# Reading the interface of a helical minibinder

Target, an anti-sigma factor antagonist from Bacillota: MEVEFISDKDSIRVVLSGEIDEYGAKMVRADIDDVIENTRDLRSMIFDMKNVTFIDSTGLGFVLGRYKKLRNRHAELLLANVPRQVDKVFCASGVYRFVPIVE

Starting binder, a 66-residue minibinder: QNISPEELALRKIAMDAYVRLLGDDEDARRAAVEFQRLIEAGDYAEAQKVLDAVLEAVVDSDPDDQ

A model of the two together, with the target as the first chain:
């Protein structure tokens, strides 16, 4: 799994590519957590999922974990470009109740 | 209540994941039993309410158990 960060004012877009499973989450977690912890005045983080091909139960935990970290810093987590198969997981699991999708 | 077999399977996977994230505590295990019973009875609306409640508990727990 690969990650790219695009900063814009008080928001950071996180472009995720590949599979969000145990291995994929492990590869990118430290970089994402560093950004959350060290970005001053962060208001929102956007997970851009256009190139995400798969998400499992570990990936769900990863997304919710980042949501909780951002909430503790009074910032929000948003989802963008969610592919259909990932959308089915988020809908069935109830994740959208806490982590909204944007366009 | 019309739910596709794929949607139902995804909800079961989510419930299992959330119970595991809560460390299989007693309340989470009881919720999983109730969820399964409601699925078997065909009461998918009530089963969804149970899943939603377990997800709320996951969200309210401490961040990162890693």
């Amino acid at each position: 799994m690969e990650v790219e960060f695009i900063s814009d004012k008080d928001s950071i877009r996180v472009v995720l590519s590949g599979e969000i499973d145990e291995y994929g989450a492990k590869m990118v977690r430290a970089d994402i957590d560093d950004v959350i912890e060290n970005t001053r005045d962060l208001r929102s983080m956007i997970f851009d999922m256009k190139n995400v091909t798969f998400i499992d139960s570990t990936g769900l935990g990863f997304v919710l974990g980042r949501y909780k970290k951002l909430r503790n810093r009074h910032a929000e987590l948003l989802l963008a470009n969610v592919p259909r198969q990932v959308d089915k997981v988020f809908c069935a699991s109830g994740v959208y109740r806490f982590v909204p999708i944007v366009e | 209540q019309n739910i596709s077999p794929e949607e139902l399977a995804l909800r079961k996977i989510a419930m299992d994941a959330y119970v595991r994230l809560l460390g299989d505590d007693e309340d989470a295990r009881r919720a999983a039993v109730e969820f399964q019973r409601l699925i078997e009875a065909g009461d998918y609306a009530e089963a969804q309410k149970v899943l939603d409640a377990v997800l709320e508990a996951v969200v309210d727990s401490d961040p990162d158990d890693q």

The site was mostly helical. Binder helix 1 lay across target S57, L64, K88, A92 and S93. Helix 3 met target L64, Y67, G94, R97 and F98, and the tail after it ran past target K68 and K69.

All structures and binding effects here were model predictions, and experiments might show otherwise. Each mutant was compared with the parent sequence, the best design up to that point. Residues belong to the binder unless marked as the target's.

## Helix 1 and its partners in helix 3

Carrying R11L/R37K/Q66N, the binder was predicted to attach about as firmly as the parent sequence. Leucine at 11 rested on target A92 as arginine had, position 37 made no lasting contact, and the tail's last residue only grazed the target in either form. The mutations were not kept.

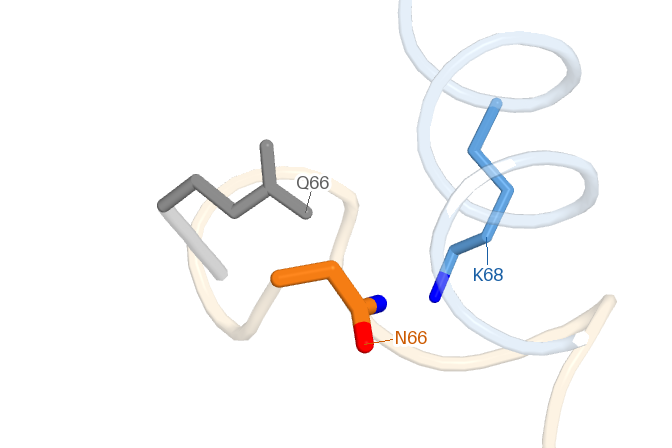
Q66N near target K68, with the old binder laid onto the new pose, the old side chain gray, the new orange and target residues blue. Each close-up shows one of several predicted models, with close polar atoms joined by dashes; a bond that most other predictions lack is treated as absent in the text.

For modelled binding, A14L/D52N was detrimental. Leucine at 14 reached target A92 as well as S93, but A17 lost touch with target S57, possibly because the extra bulk shifted helix 1. In helix 3, neutral N52 gave up the salt bridge to target R97. Either change could have been responsible.

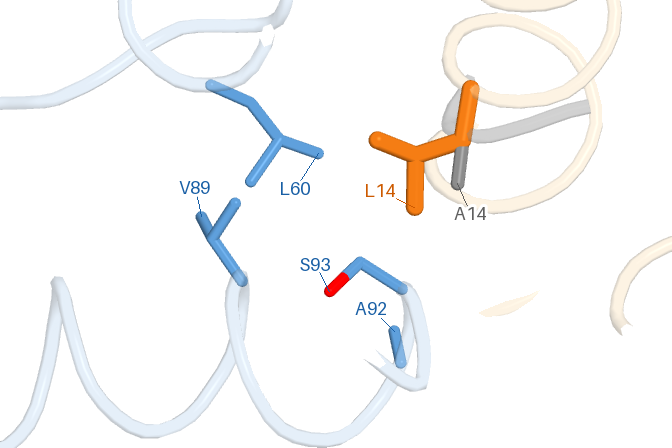
A14L with target L60, V89, A92 and S93.

The I13L/A17S form was predicted to grip the target more tightly. I13 had lacked a stable contact, whereas leucine settled against target D56 and S57. Serine at 17 kept alanine's contact with target S57, reached target L60 and hydrogen-bonded to the target S57 backbone, a plausible benefit of a small hydroxyl side chain. This mutant became the parent sequence.

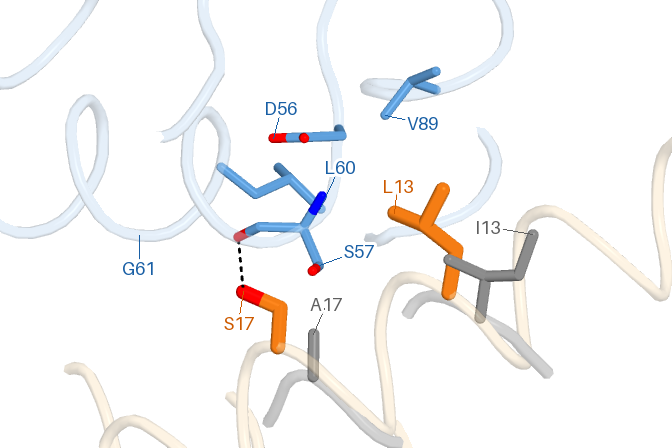
A17S and I13L with target D56, S57, L60, G61 and V89.

With S17Q/V58E, computed binding went down sharply. The model could not place the binder reliably, so the new contacts were unknown. Glutamine may have been too long for serine's spot beside target S57, but the new charge at 58, whose backbone had bonded to target K68, was also a suspect.

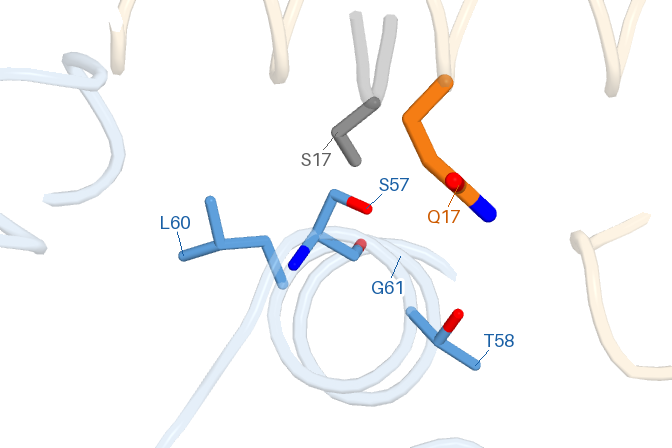
S17Q with target S57, T58, L60 and G61.

For L13F/V58A/D62E, predicted binding was far weaker than that of the parent sequence. Phenylalanine extended leucine's contacts to target L60 and V89, and both A58 and E62 bonded to target K68 through their backbones. However, S17 lost its bond to target S57, and L55 left target L64. Those losses may have outweighed the added contact.

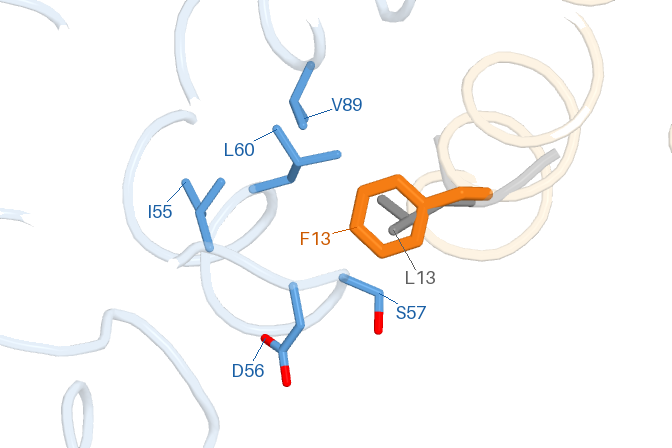
L13F with target I55, D56, S57, L60 and V89.

The binder with A14P/L55Q was expected to bind far less avidly. No trustworthy pose emerged, though general chemistry suggested two causes. Proline tends to disrupt a helix, here where A14 had met target S93, and polar glutamine replaced a leucine nestled among target L64, G94 and F98.

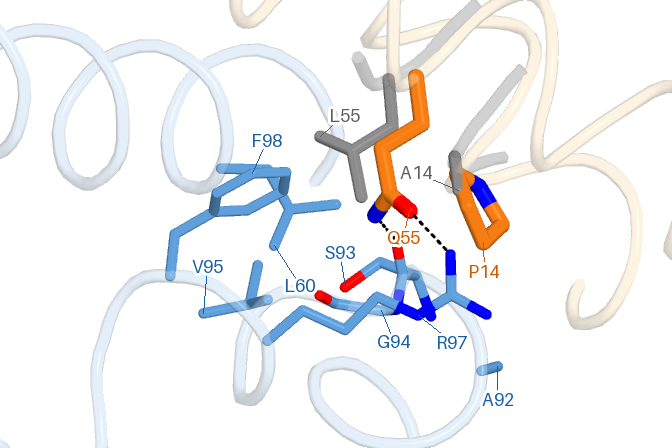
L55Q and A14P with target L60, A92, S93, G94, V95, R97 and F98.

## The tail and the face around target S57

Carrying Q48K/D62P/Q66N, the binder was predicted to attach more firmly. Position 48, already marginal, had no lasting contact as lysine. P62 made a backbone hydrogen bond to target K68, which aspartate had only brushed. The N66 backbone added target R29 to its bond with target R66, and the D65 backbone also reached target R29. Proline may have stiffened the tail in a useful shape, although no mutation was isolated. All three entered the parent sequence.

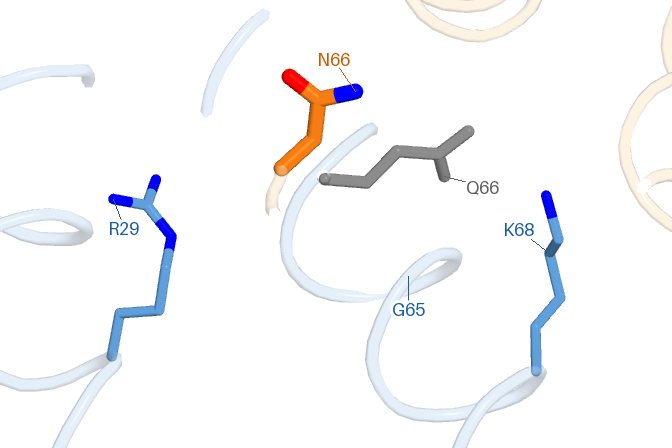
Q66N with target R29, G65 and K68.

For computed binding, L13Y/R20D/P63Q was roughly neutral. Tyrosine kept leucine's contacts and bonded to the target S57 backbone, while S17 lost that bond. D20 gave up arginine's hydrogen bonds to target S57 and T58. Q63 traded proline's packing on target K68, K69 and N72 for a backbone bond to target K68. Gains and losses perhaps cancelled, and the parent sequence stayed.

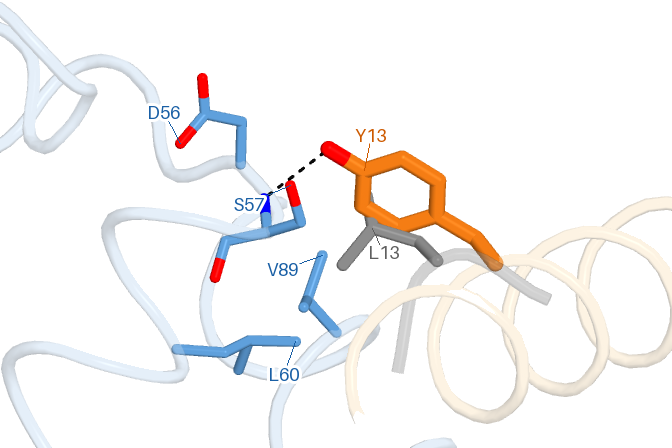
L13Y with target D56, S57, L60 and V89.

The A14H/S17Y form gripped less tightly in the model. Histidine reached beyond target S93 to L60 and A92 and hydrogen-bonded to target S57 and V89. Tyrosine lay on target S57, T58 and G61 without serine's bonds to the target backbone. Neighboring L13 and D16 both lost target S57, suggesting that the larger side chains had displaced helix 1.

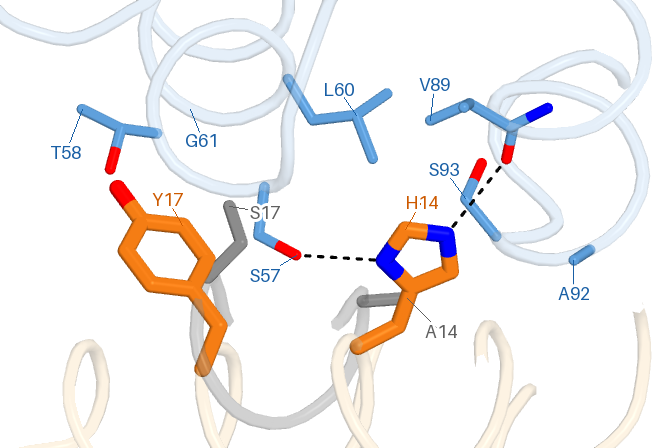
A14H and S17Y with target S57, T58, L60, G61, V89, A92 and S93.

With L10K/E56K/N66F, predicted binding went down. K10 lost leucine's contact with target A92 and put a positive charge beside target K88. K56 abolished the salt bridge to target R97, so unfavorable charge was a plausible cause at both positions. F66 retained its bonds to target R29 and R66, which used the backbone, though D65 lost its own.

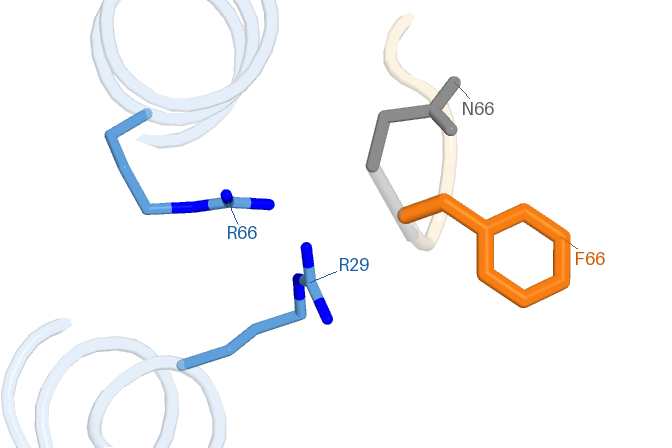
N66F with target R29 and R66.

For A14V/D65W, modelled binding was weaker than that of the parent sequence. Valine touched target S93 as alanine had, but L13 and D16 again came away from target S57, hinting that even modest bulk at 14 interfered. Tryptophan merely skimmed target R29, losing the backbone bond made by D65.

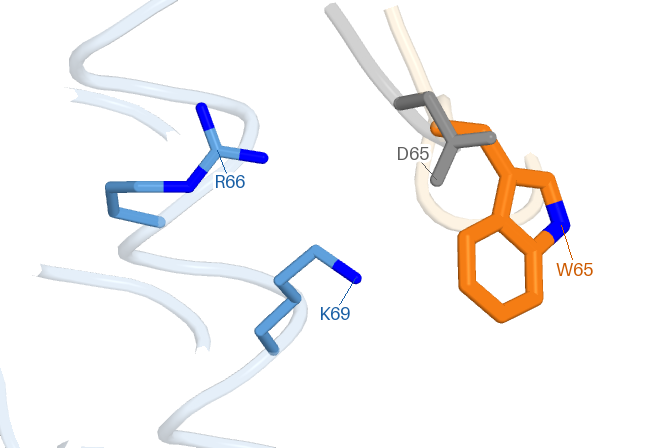
D65W with target R66 and K69.

## The rim and the length of helix 1

The binder with E6Q/D64T was expected to bind about as avidly as the parent sequence. Glutamine replaced the salt bridge to target K88 with a hydrogen bond, so the charge at 6 appeared dispensable. Position 64 stayed at the fringe of target R66 and K69. Neither mutation was kept.

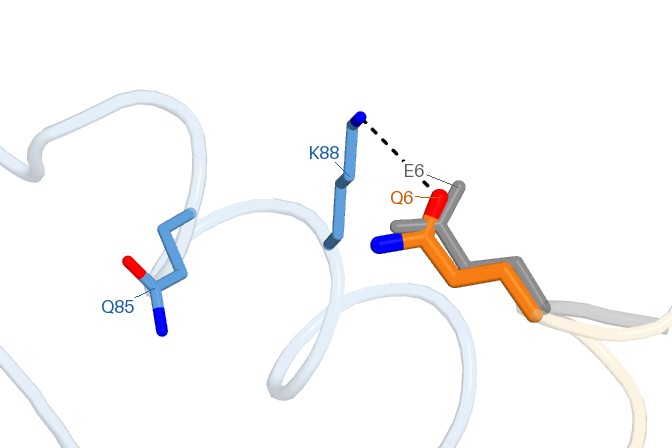
E6Q with target Q85 and K88.

Carrying L13V/L51F, the binder was predicted to attach with about equal firmness. The shorter valine scarcely reached target S57, and D16 and R20 lost their bonds to that residue. In helix 3, F51 gained packing on target S93, which may have compensated. The parent sequence was retained.

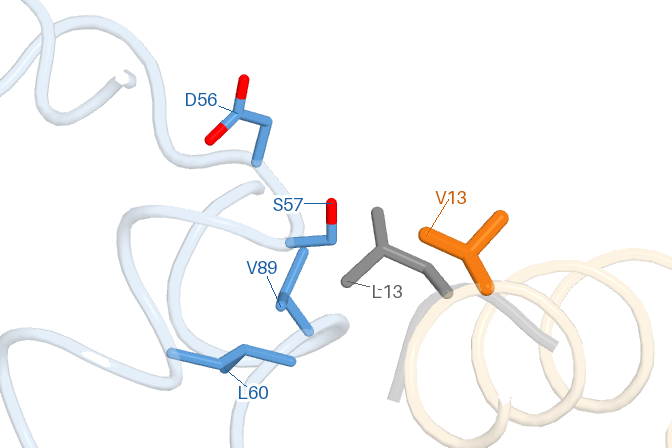
L13V with target D56, S57, L60 and V89.

For modelled binding, R11L/P63V was essentially neutral. Leucine sat against target A92, which arginine had only grazed, and valine kept proline's contacts with target K68 and K69 but not N72. Both positions seemed tolerant, and neither mutation was carried forward.

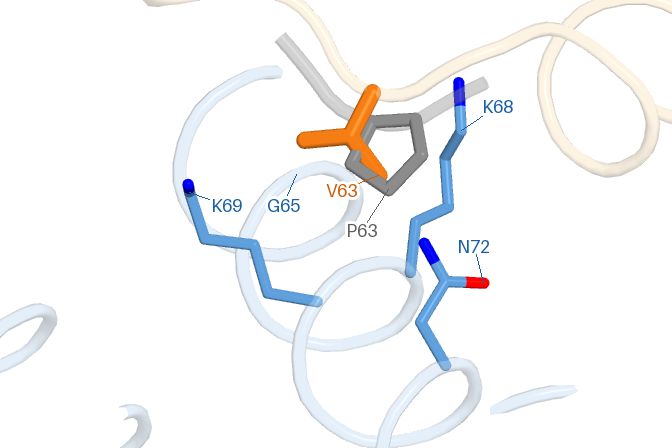
P63V with target G65, K68, K69 and N72.

The L10N/E56D form was predicted to grip more tightly. Asparagine touched only target V89, whereas leucine had also met target K88 and A92, so its contacts did not explain the gain. Aspartate at 56 kept the salt bridge to target R97, and the D52 backbone gained a bond to the same arginine. The shorter acid may have drawn it closer. Both mutations joined the parent sequence.

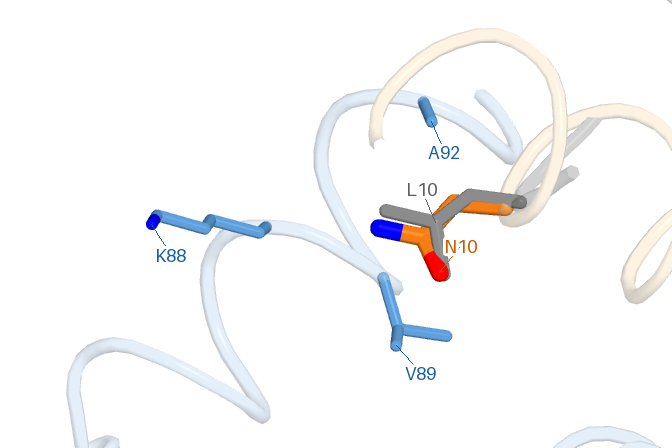
L10N with target K88, V89 and A92.

With E7L/L13Y/Y18M, computed binding fell steeply. Position 7 still rested on target A92. Y13 left target D56 and S57 for target V89 and the I55 backbone, and D16 lost target S57. Methionine preserved Y18's packing on target L60 and L64 but lacked the hydroxyl to bond to the target S93 backbone. Since L13Y had appeared in a neutral mutant, suspicion fell on Y18M, without proof.

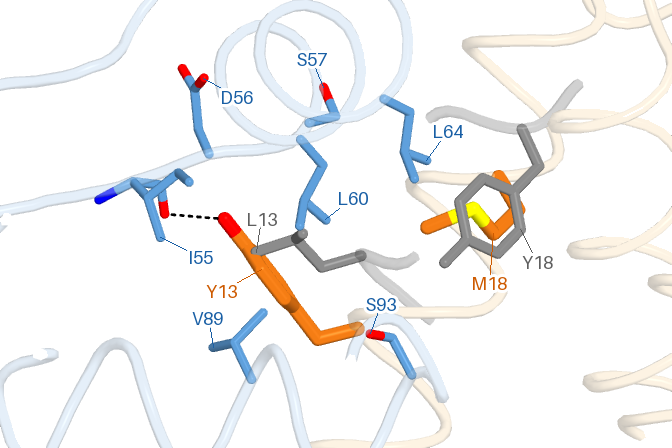
L13Y and Y18M with target I55, D56, S57, L60, L64, V89 and S93.

## The whole interface

The best design carried L10N/I13L/A17S/Q48K/E56D/D62P/Q66N. It was predicted to bind far better than the starting binder, with a confidently modelled interface.

Final sequence: QNISPEELANRKLAMDSYVRLLGDDEDARRAAVEFQRLIEAGDYAEAKKVLDAVLDAVVDSPPDDN

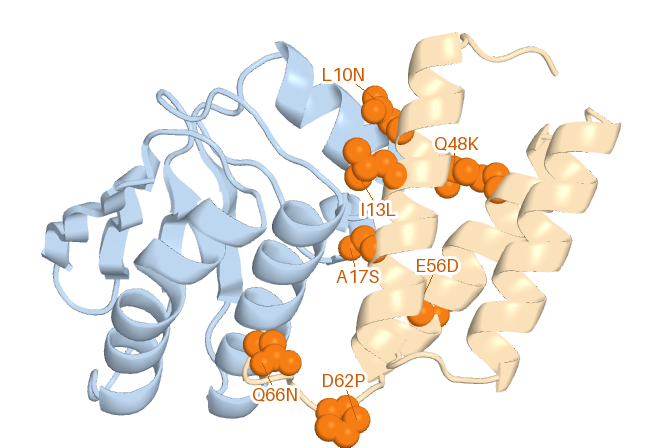
The final complex, target pale blue and binder pale orange, with side chains that differ from the start as orange spheres.

The predictions favored a close fit of helix 1 around target S57: small side chains at 14 and 17, with the S17 hydroxyl bonding to the target backbone, and leucine alongside at 13. They favored hydrophobic cover for target L60, L64 and F98 from Y18, L21, L55 and V59, with Y18 also bonding to target S93. Target R97 was best met by an acid at 56, and target K68 and R29 largely by the tail's backbone, with proline at 62. Positions 6, 11, 63 and 64 appeared forgiving.

The changes to avoid, each inferred from mutants with several mutations, were bulk at 14 or 17, proline at 14, a polar residue at 55, loss of tyrosine at 18, and positive charge facing target K88 or R97.